Changes to an antibody Fv against an Arthrobacter helix-turn-helix regulator

The target, a helix-turn-helix transcriptional regulator from Arthrobacter, or possibly one domain of it: MNENETPQKPAAVKVLTRSEVASILGIAPKTLANWHSTGIGPPAMRLHGLVRYDEADFIAWYKACKAAS

The starting antibody Fv, heavy and light variable domains: VH: EVQLVESGGGLVKPGGSLKLSCAASGFTFSLYPMSWVRQTPEKRLEWVAMISYNGSKTYYPDSVKGRFTISRDNAKNTLYLQMSSLRSEDTAMYYCARFIPLLAFDYWGQGTLVTVSA VL: DIQMTQSPASQSASLGESVTITCLASQTINDKLAWYQQKPGKSPQLLIYAADQLADGVPSRFSGSGSGTKFSFKISSLQAEDFVSYYCQQYYNFPYTFGGGTKLEIK

Here is the predicted structure of the unmutated complex.
């Protein structure tokens, strides 16, 4: 259509998917799912029934982990 | 400068109750699962409770299940352990610890002593 | 429950020597093993996580190895401050469990 259209997305909040977080941490998505279900993983939320991660909270959590790759 | 400071330990008789507190500072407390770990007079370390970052899930070994309740107040940056039906084998130094699944228990407090004696 | 068998319970050694401490898990814990140091009157401090990764600020004379059920912790070129207690711990499955500890004493 037109390349000049600006994104319609709200700018206020960014969320990450399970796959995106698992990739940043260098772990299998199943590992991250197990952490979520047992409550030992990074903070998460449900959005439309799906598990999502607030980017700011995840980045703060991730900095403490000193996780590689 | 992560700090974890336990309090509320003391001498209590068998069957008694005691509530421990752990004040957290130097990190965003509400992002992390937290645990209590105890060390007996024989120097054995035992994990005794874990709570998820928002308090929605709790876990206990069989030795304390039904007698101990872990809780947290994220607005006050405080972790708690409510102990009841205390036994002599619960005598230990009780440590508050932060858990990170990639790092295990990366920070521990100084501990608070609980003595259960007739 | 996963039992952790740590050996030896005590070990004597001299400054500059190397020592190795072993932990055996009763079932596989993959690489989810940590090693802690505990000085008298102090709380445990994390030295090694994921079996072989040094925690931030830990001197390179400390090392870990192993996976599955058998794990080793080694201190090379022992310093005076190293003659304290050490514990392994699995964090693979609840309940998380610790080894019985090793007290390292100077000859």
């Amino acid at each position: 259509m037109n390349e000049n259209e600006t994104p319609q997305k709200p700018a206020a909040v960014k969320v990450l998917t399970r796959s995106e977080v698992a990739s940043i941490l260098g772990i299998a998505p199943k590992t991250l799912a197990n952490w979520h279900s047992t409550g030992i993983g990074p903070p998460a939320m449900r959005l439309h029934g799906l598990v999502r991660y607030d980017e700011a909270d995840f980045i703060a959590w991730y900095k403490a982990c000193k996780a590689a790759s | 400068e992560v700090q974890l400071v336990e309090s509320g330990g003391g001498l209590v008789k068998p069957g008694g109750s005691l509530k421990l507190s752990c004040a957290a500072s130097g990190f965003t407390f509400s992002l992390y699962p937290m645990s209590w770990v105890r060390q007996t007079p024989e120097k054995r370390l035992e994990w005794v409770a874990m709570i998820s970052y928002n308090g929605s899930k709790t876990y206990y070994p069989d030795s304390v299940k039904g007698r101990f309740t872990i809780s947290r107040d994220n607005a006050k940056n405080t972790l708690y352990l409510q102990m009841s039906s205390l036994r002599s084998e619960d005598t230990a130094m009780y440590y508050c610890a932060r858990f990170i699944p990639l790092l295990a228990f990366d920070y521990w407090g100084q501990g608070t002593l609980v003595t259960v004696s007739a | 429950d996963i039992q952790m068998t740590q050996s030896p319970a005590s070990q004597s050694a001299s400054l500059g020597e190397s020592v190795t401490i072993t932990c055996l898990a009763s079932q596989t814990i993959n690489d989810k093993l940590a090693w802690y140091q505990q000085k008298p009157g102090k709380s445990p401090q994390l030295l090694i996580y994921a079996a072989d990764q040094l925690a931030d600020g830990v001197p390179s004379r400390f090392s870990g190895s192993g996976s599955g059920t058998k794990f080793s912790f080694k201190i090379s070129s022992l310093q005076a401050e190293d003659f304290v207690s050490y514990y392994c711990q699995q964090y693979y499955n609840f309940p998380y469990t610790f080894g019985g500890g090793t007290k390292l004493e100077i000859k």

The starting design covers a target helix end (Trp35 to Thr38), the following loop (Gly39 to Ala44) and one face of a later helix (Asp57, Ala60, Trp61, Ala64, Cys65). Numbering is sequential along each chain, with no antibody scheme applied. Binder residues are labelled heavy or light, and the rest are the target's. All structures and binding effects here are computed, not measured.

The first variant changes heavy isoleucine 100 to leucine in CDR-H3, where the isoleucine rests against Ala64. Basically, this pushes predicted binding downward. The variant cannot be placed reliably on the target, so there are no contacts to explain why such a conservative change hurts. The starting design remains the running best.

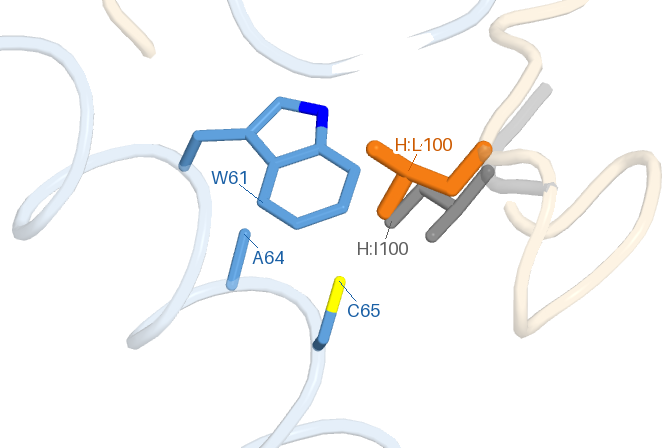
Heavy isoleucine 100 to leucine, with the old side chain gray, the new one orange, and target Trp61, Ala64 and Cys65 blue. Each close-up shows one of several predicted models, with close polar atoms joined by dashes; the text follows the consensus of the predictions, so the two can differ.

Next is light tyrosine 96 to arginine, at a CDR-L3 residue that only grazes Ile40. The way I see it, this is a loss for predicted binding, and the tyrosine stays. No dependable pose emerges. A charge may be unwelcome near hydrophobic Ile40, or the ring may support neighboring binder loops.

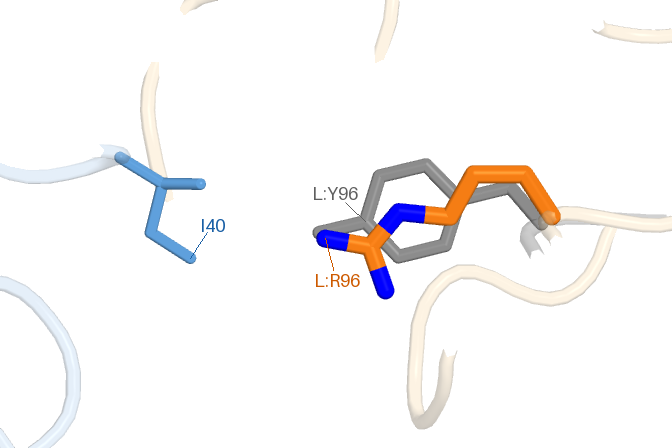
Light tyrosine 96 to arginine near Ile40, laid onto the earlier design's pose.

Heavy proline 33 to alanine changes a CDR-H1 residue lying against Ile40. Honestly, the mutant looks like a large improvement in predicted binding, and it becomes the running best. Alanine keeps the Ile40 contact, though light Phe94 loses its own. Heavy Tyr53 now touches Gly39 and Gly41 and forms a backbone-to-backbone hydrogen bond with Gly39. Removing the proline ring probably lets the target loop settle closer to CDR-H2.

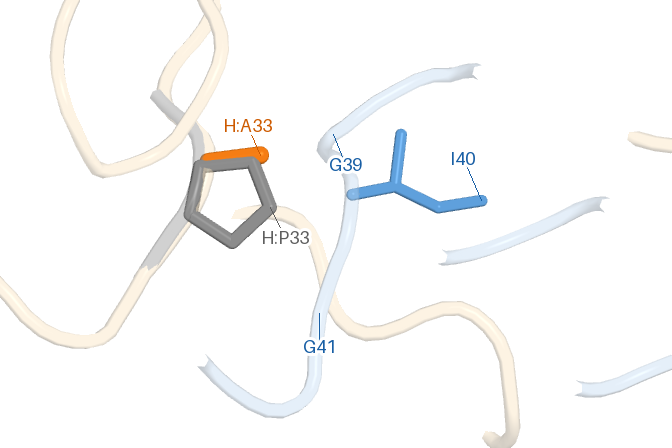
Heavy proline 33 to alanine beside Gly39, Ile40 and Gly41.

With heavy Ala33 in place, the next change is heavy leucine 103 to glutamate, where CDR-H3 brushes Ala64 and Cys65. Once it is introduced, the modelled interaction weakens, so the leucine is kept. Glutamate meets Cys65 and Lys66 and hydrogen bonds to the backbone of Lys66 and Ala67, while heavy Tyr53 loses Gly41. The new bonds may not repay the cost of stripping water from a carboxylate.

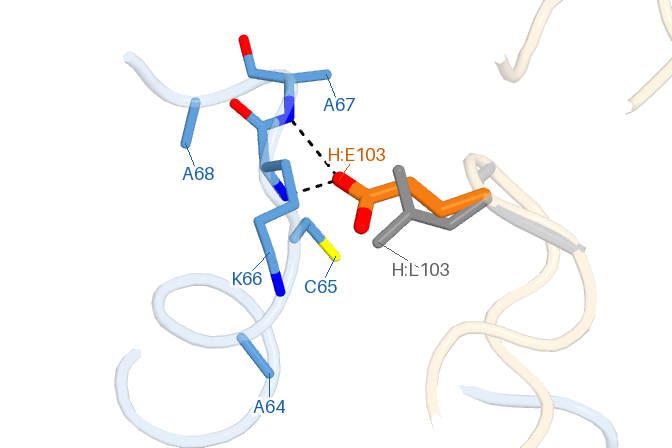
Heavy leucine 103 to glutamate along the target stretch from Ala64 to Ala68.

Heavy tyrosine 53 to histidine alters a CDR-H2 residue that lies along Gly39, Gly41 and Pro43 and hydrogen bonds to the backbone of Gly39 and Ala44. The change is worth a look, because it impairs predicted binding; it is dropped. Histidine retains only Pro43, and heavy Ala33 loses Ile40, although heavy Lys57 gains a bond to the His36 backbone. The smaller ring seems too short to span the loop.

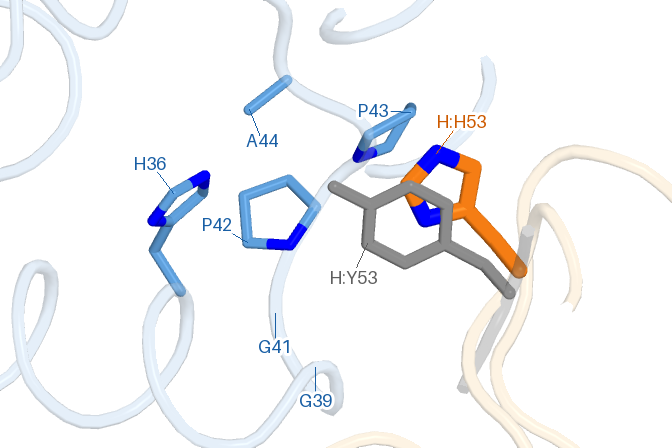
Heavy tyrosine 53 to histidine, with His36 and the loop from Gly39 to Ala44.

Next door, heavy serine 52 to tryptophan replaces a side chain that sits against Gly39. Basically, this pushes predicted binding sharply downward, and the serine stays. The model finds no trustworthy placement. A glycine lets the binder come very close, and an indole probably cannot fit in the gap.

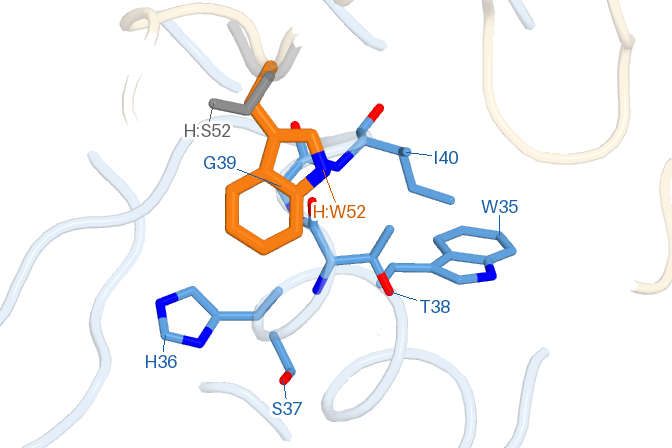
Heavy serine 52 to tryptophan, laid onto the earlier design's pose beside Trp35 through Ile40.

Heavy tyrosine 32 to histidine changes a CDR-H1 ring that contacts Trp61 and Ala64 and hydrogen bonds to the Ala60 backbone. The way I see it, this is a non-event for predicted binding, leaving the running best as it is. Histidine keeps only Trp61, and other contacts shift in both directions. A ring against Trp61 may matter more than the hydrogen bond.

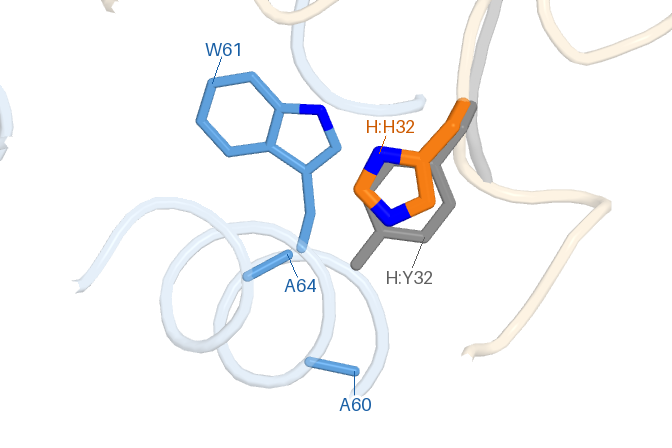
Heavy tyrosine 32 to histidine beside Ala60, Trp61 and Ala64.

In CDR-L2, light aspartate 56 to glutamine changes a residue touching Ala67 and Ala68, near the end of the target chain. Honestly, the mutant looks like an improvement in predicted binding, and it is the new running best. Glutamine keeps the Ala68 contact and adds a backbone-to-backbone hydrogen bond there. That bond does not use the side chain, so the effect is probably indirect: a neutral residue may settle more easily against these alanines.

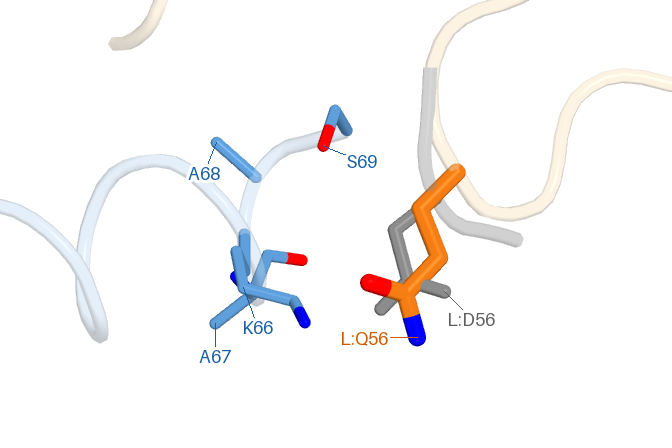
Light aspartate 56 to glutamine beside Lys66, Ala67, Ala68 and Ser69.

The running best now carries heavy Ala33 and light Gln56. Light phenylalanine 94 to leucine changes a CDR-L3 residue that leans on Thr38. Once it is introduced, the modelled interaction persists essentially unaltered, and the change is not kept. Leucine only skims Thr38, which suggests that this contact contributes little.

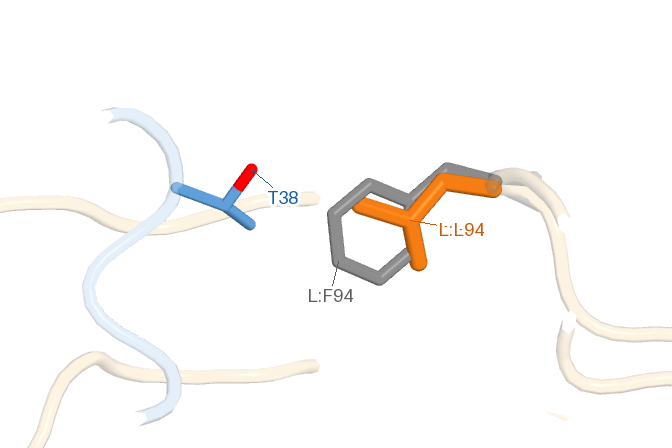
Light phenylalanine 94 to leucine beside Thr38.

Heavy isoleucine 100 to leucine comes up again, with the isoleucine now touching Trp61 and Cys65. It is worth a look, because this time it doesn't appreciably move predicted binding. Leucine holds Trp61 and trades Cys65 for Ala64. The changes adopted since the start may make the interface more forgiving, but the isoleucine stays.

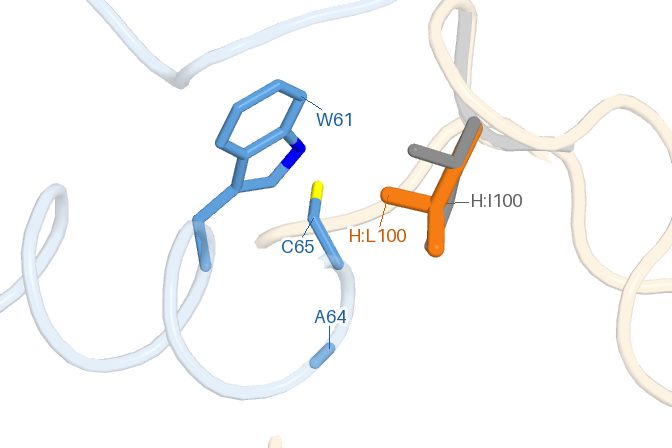
Heavy isoleucine 100 to leucine beside Trp61, Ala64 and Cys65.

Heavy leucine 102 to lysine changes a CDR-H3 residue in contact with Trp35 and Cys65. Basically, this pushes predicted binding nowhere, and it is not carried forward. Lysine loses Cys65 but stays on Trp35 and hydrogen bonds to the Leu25 backbone. Its carbon stem probably stands in for leucine while the charged tip reaches past the ring.

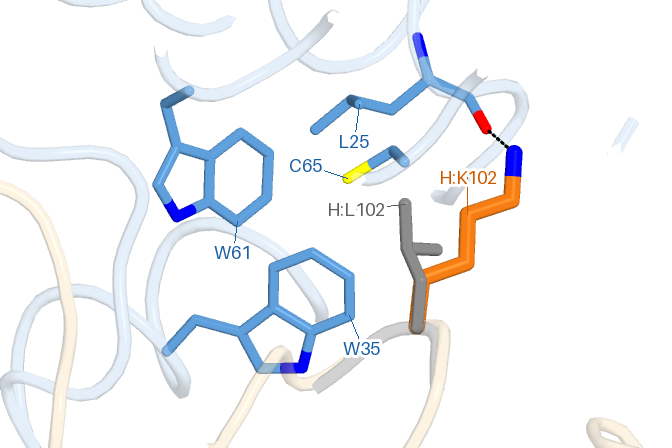
Heavy leucine 102 to lysine among Leu25, Trp35, Trp61 and Cys65.

Heavy proline 101 to glycine alters the CDR-H3 residue nestled among Trp35, Ile40 and Trp61. The way I see it, this is a large loss for predicted binding, so the proline remains. The variant has no reliable pose. Glycine likely leaves this hydrophobic hollow empty and loosens the loop that the proline ring constrains.

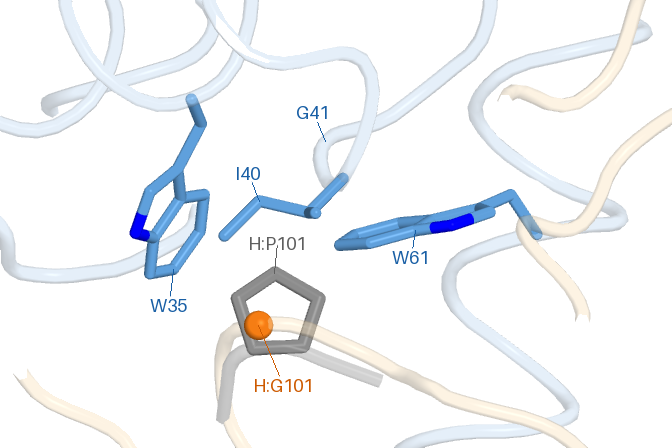
Heavy proline 101 to glycine among Trp35, Ile40, Gly41 and Trp61.

Next is heavy leucine 103 to tryptophan, where the leucine now rests on Ala68. Honestly, the mutant looks like a step backward in predicted binding, and it is set aside. Tryptophan contacts Cys65 instead. Heavy Tyr32 gains a bond to the Trp61 backbone, but heavy Leu102 loses Cys65 and light Gln56 loses its bond to Ala68. The bulky ring may displace the target's tail; with the glutamate result, this points to a moderate, nonpolar side chain here.

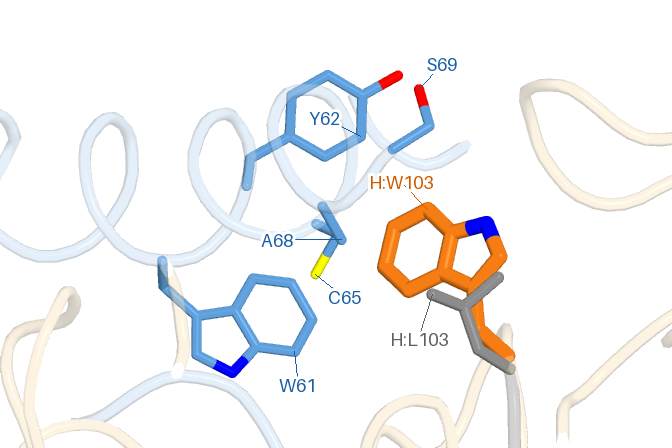
Heavy leucine 103 to tryptophan beside Trp61, Tyr62, Cys65, Ala68 and Ser69.

Heavy tyrosine 32 to phenylalanine removes the hydroxyl from a residue that touches Trp61 and Ala64 and bonds to the Ala60 backbone. Once it is introduced, the modelled interaction strengthens, and this variant becomes the running best. Phenylalanine keeps both nonpolar contacts without the hydrogen bond. The hydroxyl may cost more to bury than it returns. Histidine also lacks the bond, but is more polar and misses Ala64, which could explain why it only breaks even.

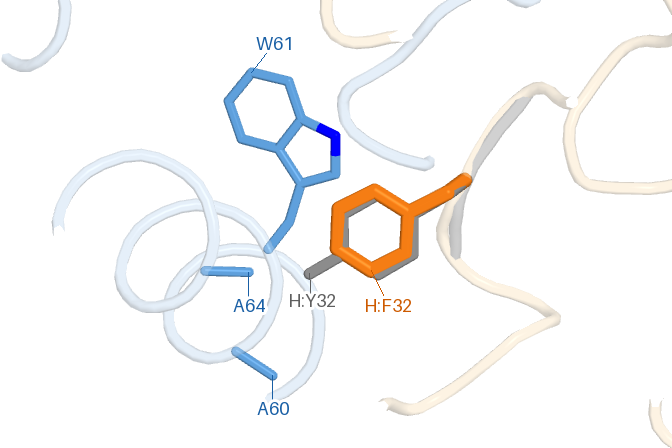
Heavy tyrosine 32 to phenylalanine beside Ala60, Trp61 and Ala64.

With heavy Phe32 added, heavy proline 101 to arginine revisits the position touching Trp35, Ile40 and Trp61. It is worth a look, because it severely impairs predicted binding, and the proline stays. Arginine keeps only Trp35; heavy Met50 picks up Ile40, and light Phe94 loses Thr38. Taken with glycine, this suggests the hollow needs a compact, nonpolar filling.

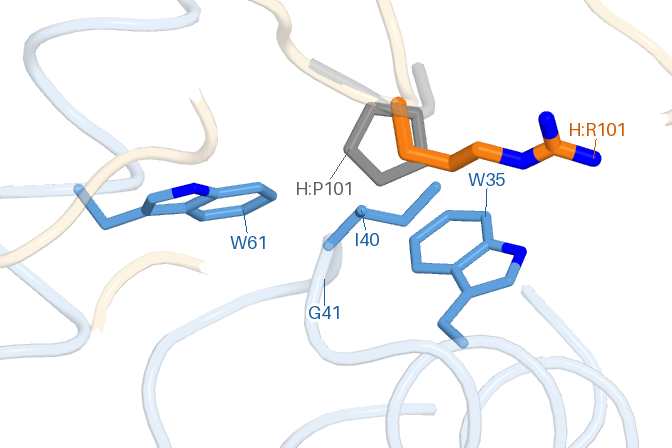
Heavy proline 101 to arginine among Trp35, Ile40, Gly41 and Trp61.

Light alanine 55 to valine enlarges a CDR-L2 residue that just reaches Ala68 and Ser69. Basically, this pushes predicted binding nowhere, and the alanine is retained. Valine makes only glancing contact with Ala68, so its extra carbons seem to find little to cover.

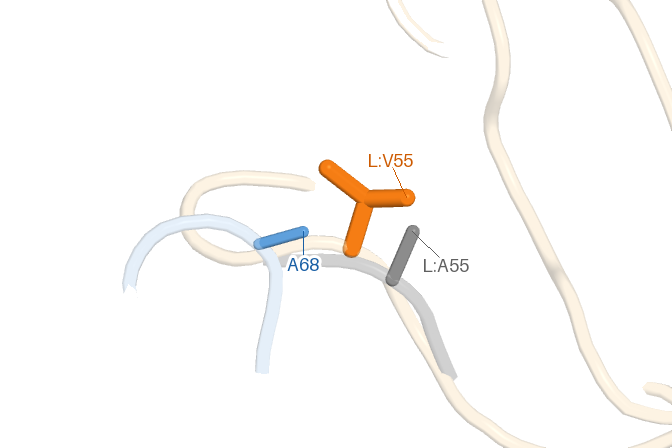
Light alanine 55 to valine beside Ala68.

Heavy leucine 102 to glutamate changes a side chain now lying against Trp35 and Trp61. The way I see it, this is a non-event for predicted binding, and the running best stands. Glutamate keeps only Trp35, while heavy Leu31 gains a Trp61 contact and heavy Ile100 loses one. Since either charge is tolerated, the tip of this side chain probably has access to water.

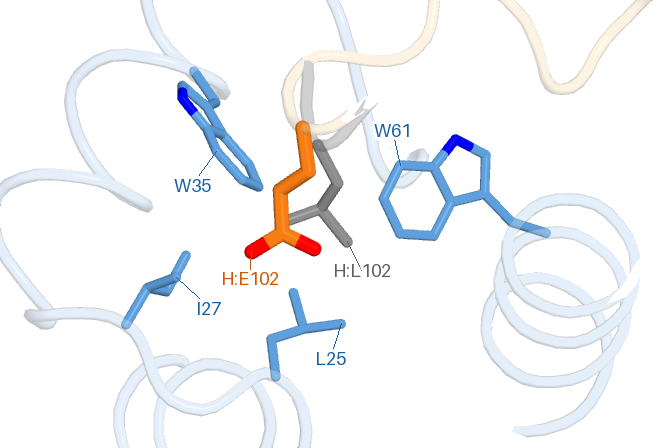
Heavy leucine 102 to glutamate among Leu25, Ile27, Trp35 and Trp61.

Heavy isoleucine 100 to leucine returns, now alongside heavy Phe32, with the isoleucine still on Trp61 and Cys65. Honestly, the mutant looks like a wash for predicted binding, and it is not adopted. Leucine again contacts Trp61 and Ala64. Either isomer seems able to cover this helix face in the improved designs, though not in the starting one.

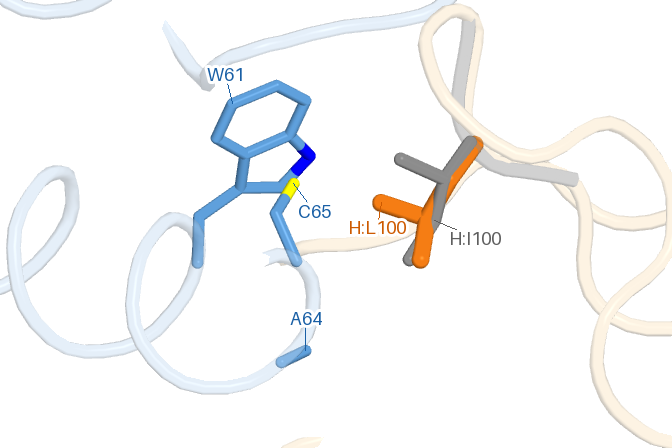
Heavy isoleucine 100 to leucine beside Trp61, Ala64 and Cys65, in the design carrying heavy Phe32.

The overall best combines heavy proline 33 to alanine, light aspartate 56 to glutamine and heavy tyrosine 32 to phenylalanine. It is predicted to bind far better than the starting design, and its interface is modelled with confidence.

Its sequence: VH: EVQLVESGGGLVKPGGSLKLSCAASGFTFSLFAMSWVRQTPEKRLEWVAMISYNGSKTYYPDSVKGRFTISRDNAKNTLYLQMSSLRSEDTAMYYCARFIPLLAFDYWGQGTLVTVSA VL: DIQMTQSPASQSASLGESVTITCLASQTINDKLAWYQQKPGKSPQLLIYAADQLAQGVPSRFSGSGSGTKFSFKISSLQAEDFVSYYCQQYYNFPYTFGGGTKLEIK

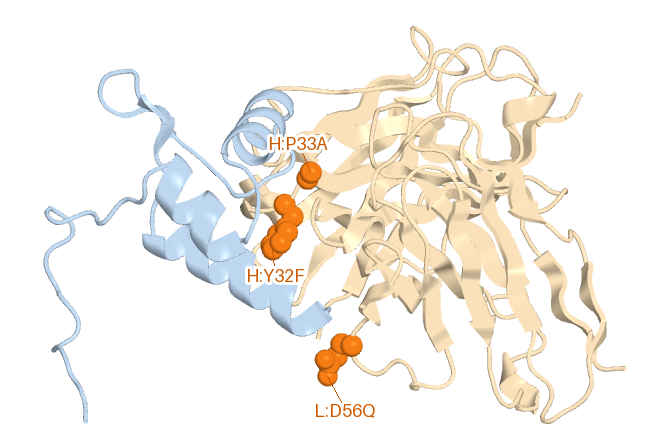
The whole final complex, with the target pale blue, the binder pale orange, and the side chains that differ from the start as orange spheres.

For this target, the predictions favor a compact, nonpolar residue among Trp35, Ile40 and Trp61, as heavy Pro101 provides. Along the Gly39 to Ala44 loop, they favor small side chains at heavy 33 and 52 and a tyrosine at heavy 53 that reaches the target backbone. The later helix suits hydrophobic partners: phenylalanine at heavy 32, isoleucine at heavy 100 (or leucine in the improved designs) and leucine at heavy 103. Beside Ala68, neutral glutamine at light 56 is preferred to aspartate. Heavy 102 accepts either charge, and light 55 and 94 tolerate the modest hydrophobic swaps tried.

The predictions argue against glycine or arginine at heavy 101, bulk at heavy 52, histidine at heavy 53, glutamate or tryptophan at heavy 103, and arginine at light 96. Across these variants, close fit seems a better guide to modelled binding than added hydrogen bonds alone.